Client: Which surface of my target, a DUF1508 domain-containing protein from Pseudomonas nicosulfuronedens, does the minibinder cover?

Target: MAEVAYFFIYKDAAKEWRWRFTAKNSKIIAVSSEGYHNLSDCEHSISLLKEQGPTGPVIGDDDYDRLRK

Starting binder: SNSRLLIVILDPDTGIVYIIFEEDGEERRVEYNLGKDPDIAEARIYLAARDMERRYGISADDVLAPLEDALEVIREEAQ

Folding the sequences together gives this model.
């Protein structure tokens, strides 16, 4: 059984680049927000997520804050 | 193992898949021609997975997972 997390990048039928992220439990947990005309822009969006995601705050409404610490 | 998978990229217009991985802290990039015929591509993902395991020590099962994603795109494009 695979135990790998990975990004998969592909060009879609509309000829735009997209990505999806598969977690170690084999579930897709994130996808690109849009299609990109250039592969480099698609790759750049992954780089931003890798760089900024770990430190990005989770911001919720009052219900979220009440349920989480 | 000192090697881990990072990104797999499929260009269905060429049938070439690119595998980006880390080996001993350094990013490496290899490519395999899967082709645009789904039946041929299906055989080739197994060959590529074995080749990655033999050359770089990334388990064939781990490599095969994103290669199956690539095969599905090739199948969809062939319809």
């Amino acid at each position: 059984m695979a135990e790998v997390a990975y990004f998969f990048i592909y060009k879609d039928a509309a000829k735009e680049w997209r990505w999806r992220f598969t977690a170690k439990n084999s579930k897709i947990i994130a996808v690109s927000s849009e299609g990109y005309h250039n592969l480099s822009d698609c790759e750049h969006s992954i780089s931003l997520l890798k760089e900024q995601g770990p430190t990005g705050p989770v911001i919720g409404d009052d219900d979220y804050d009440r349920l989480r610490k | 193992s000192n090697s881990r998978l990072l990104i797999v990229i499929l260009d269905p217009d060429t049938g070439i898949v690119y595998i980006i991985f880390e080996e001993d802290g350094e990013e490496r990039r290899v490519e395999y021609n899967l082709g645009k015929d789904p039946d041929i591509a299906e055989a080739r993902i197994y060959l590529a997975a074995r080749d990655m395991e033999r050359r770089y020590g990334i388990s064939a099962d781990d490599v095969l997972a994103p290669l199956e994603d690539a095969l599905e795109v090739i199948r969809e494009e062939a319809q």

Consultant: It covers an exposed strand edge and the nearby N-terminal tail. The binder's first strand pairs with target Phe7 and Ile9, while its second helix lies across target Tyr6 and Phe8. All structures and binding changes here are computed, with none measured in the lab. Residues are the binder's unless I assign them to the target.

Client: What happens with Pro12Glu, Asp13Tyr, Pro66Met and Ala70Gly?

Consultant: That design is predicted to bind far worse than the start, which remains the baseline. No reliable complex emerges. Tyrosine cannot make Asp13's salt bridges to target Lys11 and Lys15, and glycine removes the methyl resting on target Phe8, but the blame cannot be divided.

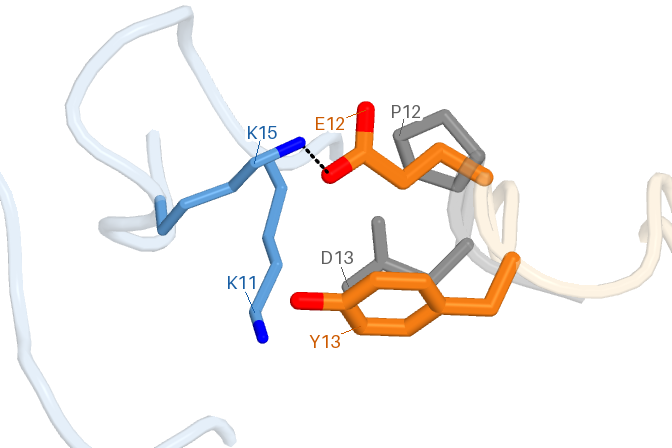
Asp13Tyr and Pro12Glu near target Lys11 and Lys15, with old side chains gray, new ones orange and target residues blue. Here and below, any dashes link polar atoms that lie close in one sampled model; the description keeps to bonds found in a majority of the models.

Client: And Ile45Val, Glu68Arg and Asp69Glu?

Consultant: By the model, it is less likely to bind. Glu69 keeps aspartate's hydrogen bond to target Tyr6, packing on target Phe8 and salt bridge to target Arg20, and adds packing on that tyrosine. The other positions make no lasting target contact, so the contacts leave the drop unexplained.

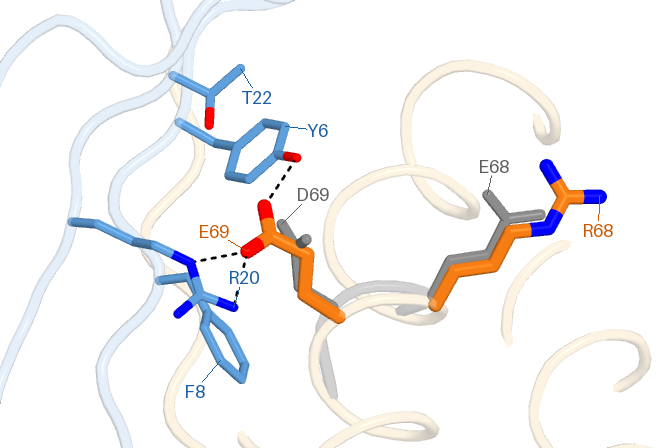
Asp69Glu and Glu68Arg, with target Tyr6, Phe8 and Arg20.

Client: How about Ser3Ala, Val8Ala, Leu10Phe and Asp39Glu?

Consultant: This design is predicted to bind better and becomes the baseline. Phe10 packs on target Phe8 as leucine did, and adds a backbone hydrogen bond to target Lys11. Ala8 loses valine's packing but keeps the strand pairing, while positions 3 and 39 make no steady contact. Longer pairing may help, though no mutation is isolated.

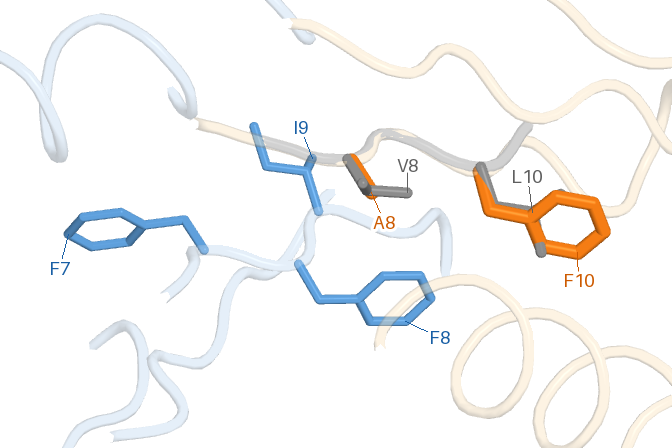
Leu10Phe and Val8Ala beside target Phe7, Phe8 and Ile9.

Client: What about Ala8Val and Phe10Leu, together with Asp69Glu and Glu77Leu?

Consultant: Predicted binding is much worse. Val8 regains target Phe8, Leu10 keeps phenylalanine's contacts, Glu69 adds a hydrogen bond to target Thr22, and Leu77 settles on target Ala13. However, Ile9 leaves target Leu39, and Asp11 loses its salt bridge to target Lys11. Those indirect losses may outweigh the gains.

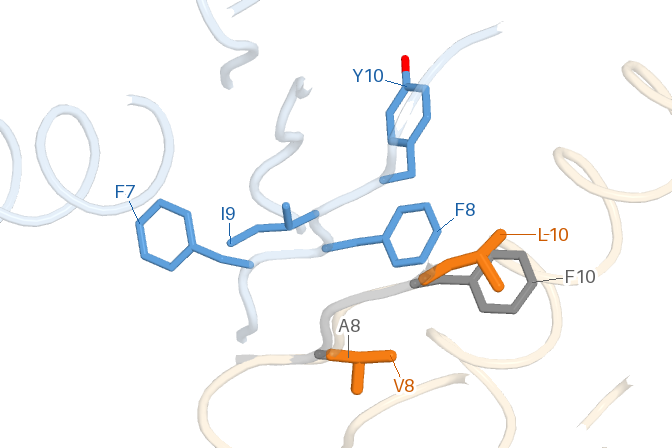
Phe10Leu and Ala8Val along target Phe7 through Tyr10.

Client: Leu6Phe, Ile7Met, Pro66Asn and Glu77Asp?

Consultant: The model finds binding far less likely, with no convincing placement. Leu6 and Ile7 line the paired strand at target Phe7, and Pro66 rests on target Tyr6. Reshaping both contact areas at once may be too disruptive.

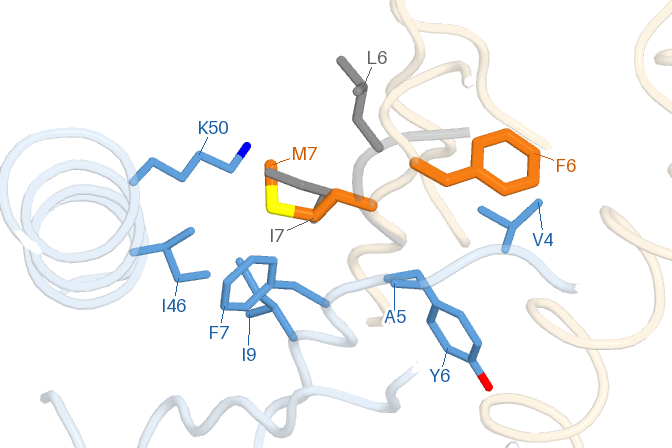
Ile7Met and Leu6Phe near target Val4, Phe7 and Ile9.

Client: What does Leu5Met do alone?

Consultant: Predicted binding is about the same, so the baseline stands. Leucine touches target Val4 and Tyr6, whereas flexible methionine reaches target Ala5, Phe7 and Phe21. It looks like an even trade of hydrophobic contacts.

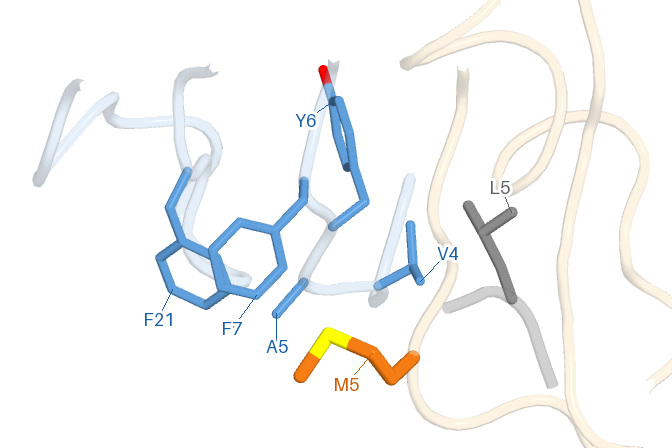
Leu5Met near target Phe7 and Phe21, with the old binder laid onto the new pose.

Client: And Ile9Phe?

Consultant: It is predicted to bind far worse, and the model cannot settle on a complex. Isoleucine packs against target Ile9 and Leu39. Its branched shape suits a strand, and a rigid ring is probably too bulky there.

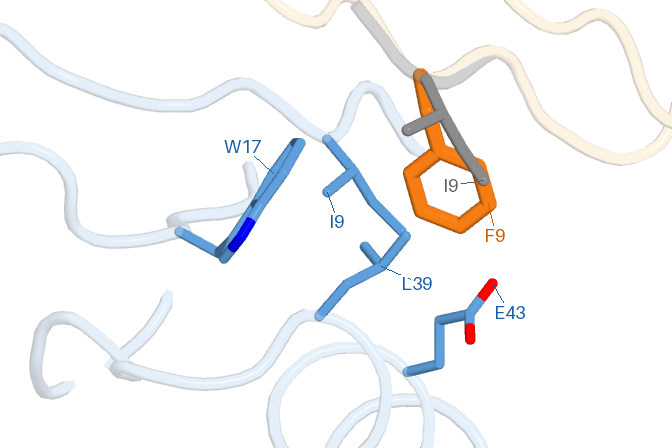
Ile9Phe laid onto the earlier design's pose, near target Ile9, Trp17 and Leu39.

Client: Suppose we combine Leu5Met, Phe10Lys, Pro12Trp and Asp69Ile.

Consultant: Binding becomes much less likely, by the model, with no dependable structure. Lysine puts a charge where Phe10 meets target Phe8, and isoleucine cannot replace Asp69's polar bonds to target Tyr6 and Arg20. Either could hurt, as could tryptophan's bulk.

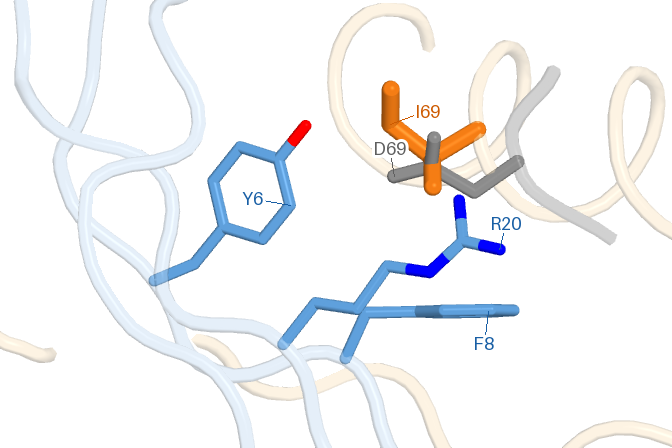
Asp69Ile facing target Tyr6, Phe8 and Arg20.

Client: What of Ala8Ser, Asp11Leu and Ala65Glu?

Consultant: These are predicted to bind far worse, leaving the binder's position uncertain. Leucine removes Asp11's charge beside target Lys11, glutamate replaces a small group against target Tyr6, and serine adds polarity to the paired strand. All are plausible costs.

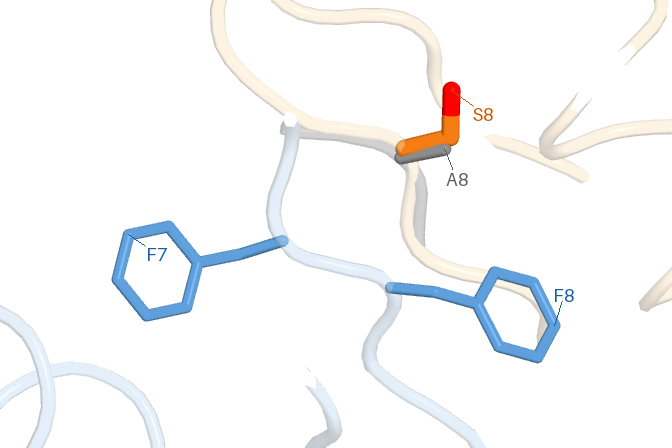
Ala8Ser laid onto the earlier design's pose, beside target Phe7 and Phe8.

Client: Asp62Met, Ala70Met and Glu72Asn?

Consultant: The model makes this design far less likely to bind and offers no trustworthy arrangement. Methionine cannot reproduce Asp62's hydrogen bond to the backbone of target Glu3, and Met70 may crowd target Phe8, where alanine fits.

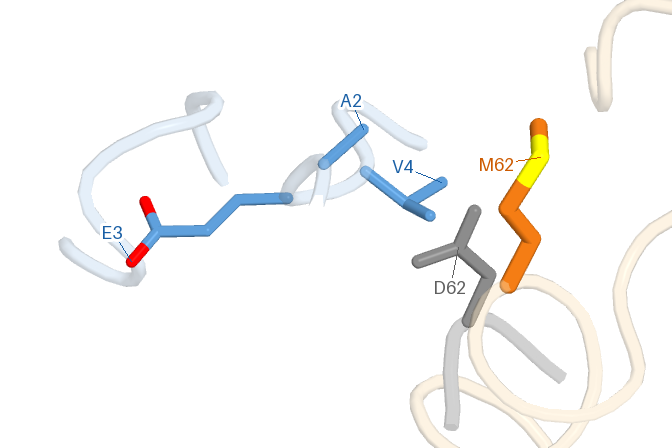
Asp62Met near target Ala2, Glu3 and Val4.

Client: How do Leu6Ala, Ala8Ser, Pro12Gln and Asp13Asn fare?

Consultant: Much worse in predicted binding, without a credible complex. Asparagine lacks the charge that pairs Asp13 with target Lys11 and Lys15, and glutamine frees a loop that proline restrains. Losing leucine might also weaken the paired strand.

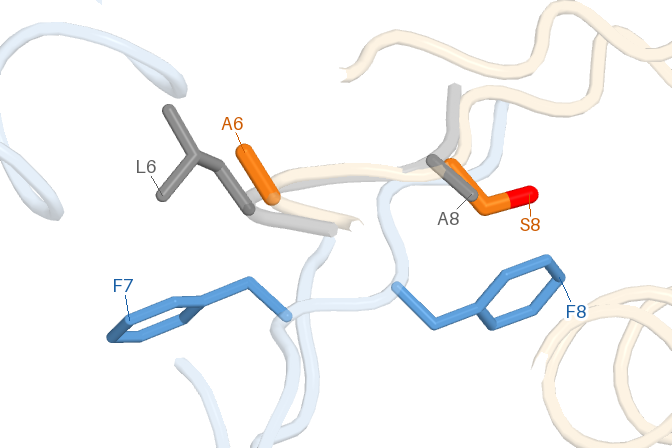
Ala8Ser and Leu6Ala beside target Phe7 and Phe8.

Client: What about Arg4Pro?

Consultant: The design is predicted to bind better, so proline is carried forward. Arginine has no steady target contact, and proline only grazes target Val4 and Ala5. But Leu6 gains packing on target Val4 and a backbone hydrogen bond to target Ala5, while Leu5 shifts toward that alanine. Proline may stiffen the loop in a shape that extends the pairing.

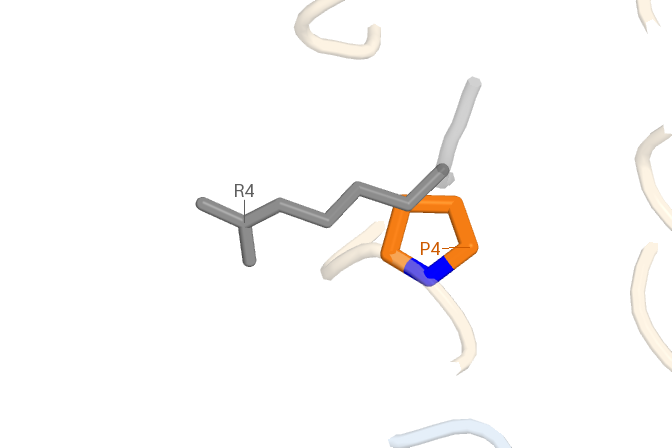
Arg4Pro, with no target residue close enough to be drawn.

Client: Now Leu5Met with Asp62Trp and Pro66Met?

Consultant: That is far less likely to bind, by the model. Trp62 packs on target Ala2 and Val4 but forfeits the hydrogen bond to target Glu3. Met5 keeps target Phe7 and Met66 keeps target Tyr6, yet Ala65 leaves that tyrosine and Leu6 unpairs from target Ala5. The larger helix side chains may disturb the fit.

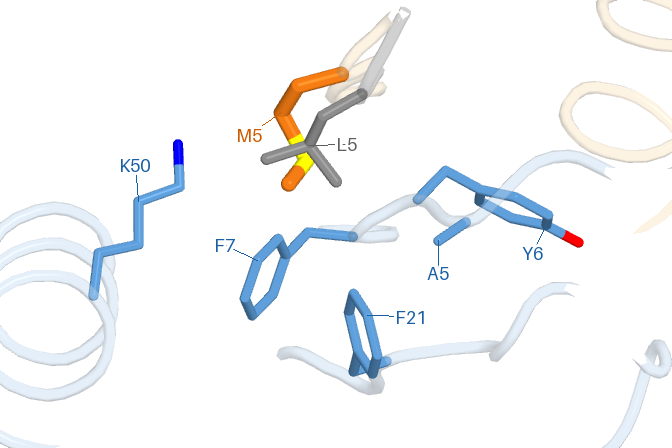
Leu5Met near target Ala5, Phe7 and Phe21.

Client: And Leu5Met with Ala8Val and Tyr18Arg?

Consultant: This combination is predicted to bind better and is the new baseline. Met5 keeps target Phe7 and trades target Ala5 for Phe21, while Val8 restores packing on target Phe8. Position 18 has no steady target contact either way. Better aromatic coverage is a plausible reason, but the credit cannot be assigned.

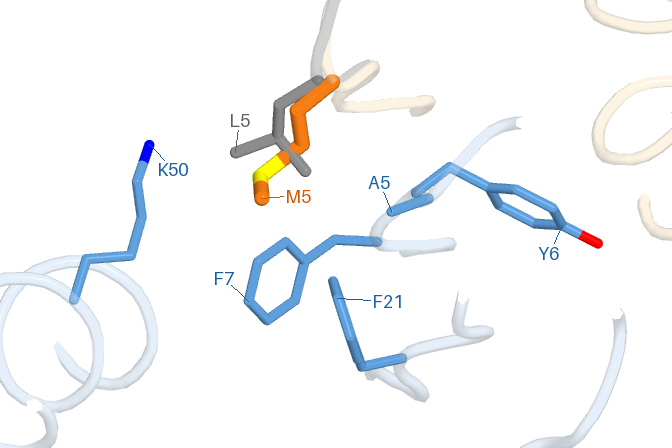
Leu5Met with target Phe7, Phe21 and Lys50.

Client: Phe10Tyr?

Consultant: Predicted binding is essentially unchanged, and Phe10 stays. The ring still packs on target Phe8, which may be enough, although the backbone bond to target Lys11 and the salt bridges from Asp11 to target Lys11 and Asp13 to target Lys15 drop out.

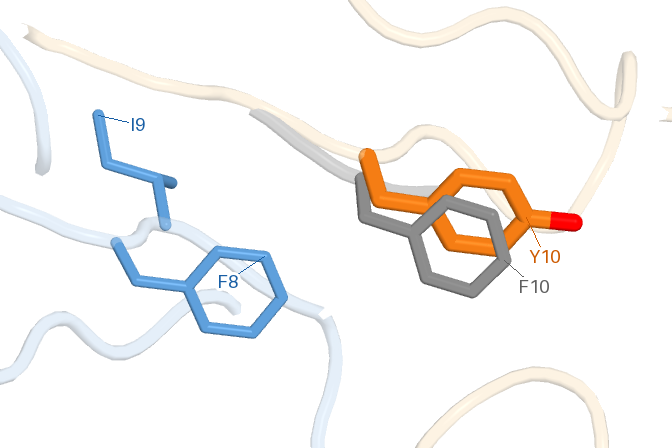
Phe10Tyr beside target Phe8 and Ile9.

Client: What about Met5Ile, Ile7Arg, Asp37Ser and Ile58Val?

Consultant: The design is predicted to bind far worse. Arg7 forms a salt bridge with target Glu43, where isoleucine only brushes the target. But Ile5 loses methionine's contacts with target Phe7 and Phe21, and Leu6 loses target Val4 and Ala5. The bridge apparently cannot compensate. Positions 37 and 58 stay off the interface.

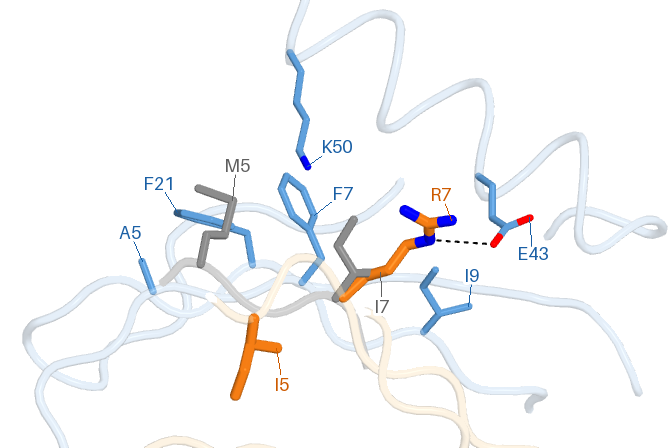
Ile7Arg and Met5Ile near target Phe7, Phe21 and Glu43.

Client: Glu77Phe?

Consultant: By the model, it is about as likely to bind, so the baseline holds. Phenylalanine packs on target Asp12 and Ala13, which glutamate hardly reaches. That peripheral loop seems to offer a ring little reward.

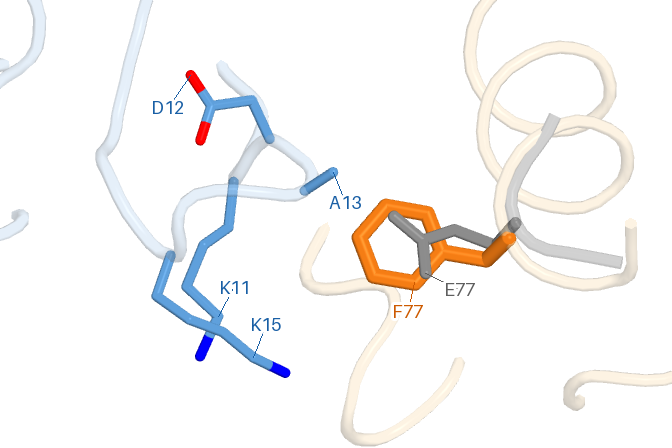
Glu77Phe beside target Asp12 and Ala13.

Client: And Asp62Ile?

Consultant: Predicted binding is much worse. Isoleucine still packs on target Val4, but the hydrogen bond to target Glu3's backbone disappears, as does Ala3's contact with target Val4. This single mutation suggests that aspartate anchors the target's tail, consistent with the methionine and tryptophan designs.

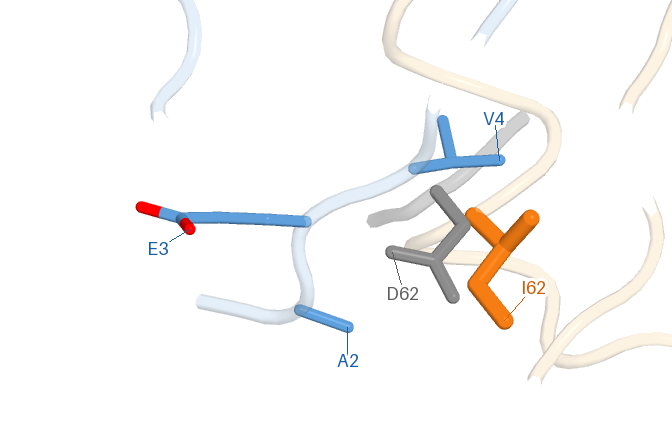
Asp62Ile near target Ala2, Glu3 and Val4.

Client: Which design is best overall?

Consultant: The baseline carrying Ser3Ala, Arg4Pro, Leu5Met, Leu10Phe, Tyr18Arg and Asp39Glu, with valine back at position 8. It is predicted to bind far better than the start, with a confidently modelled interface.

Final binder: SNAPMLIVIFDPDTGIVRIIFEEDGEERRVEYNLGKDPEIAEARIYLAARDMERRYGISADDVLAPLEDALEVIREEAQ

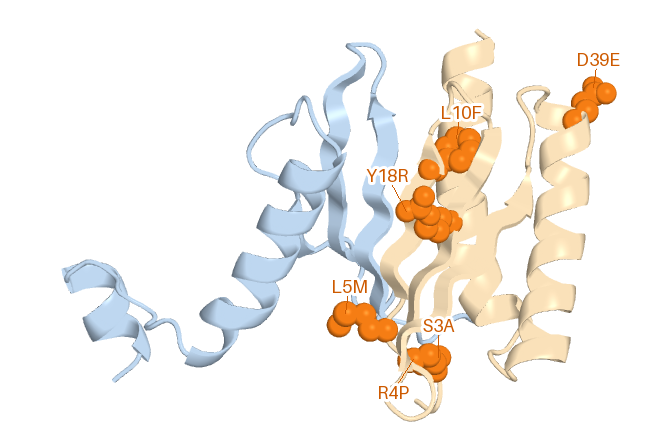
The final complex, target pale blue and binder pale orange, with side chains that differ from the start as orange spheres.

Client: So what does this target want?

Consultant: The predictions favor a strand paired through Leu6, Val8 and Phe10 with target Ala5 to Lys11, preceded by proline at 4. They favor hydrophobic side chains along it: methionine at 5 for target Phe7 and Phe21, isoleucine at 9, and phenylalanine or tyrosine at 10 for target Phe8. Compact Ala65, Pro66, Ala70 and Val73 cover the target's aromatic face.

The favored designs also keep aspartates at 11 and 13 for the target's lysines, at 62 for its tail, and at 69 for its Tyr6 and Arg20. The clearest things to avoid are a ring at 9 and a hydrophobic residue at 62. Removing the other acids or enlarging the compact helix residues looks risky too, though that evidence comes from combined mutations.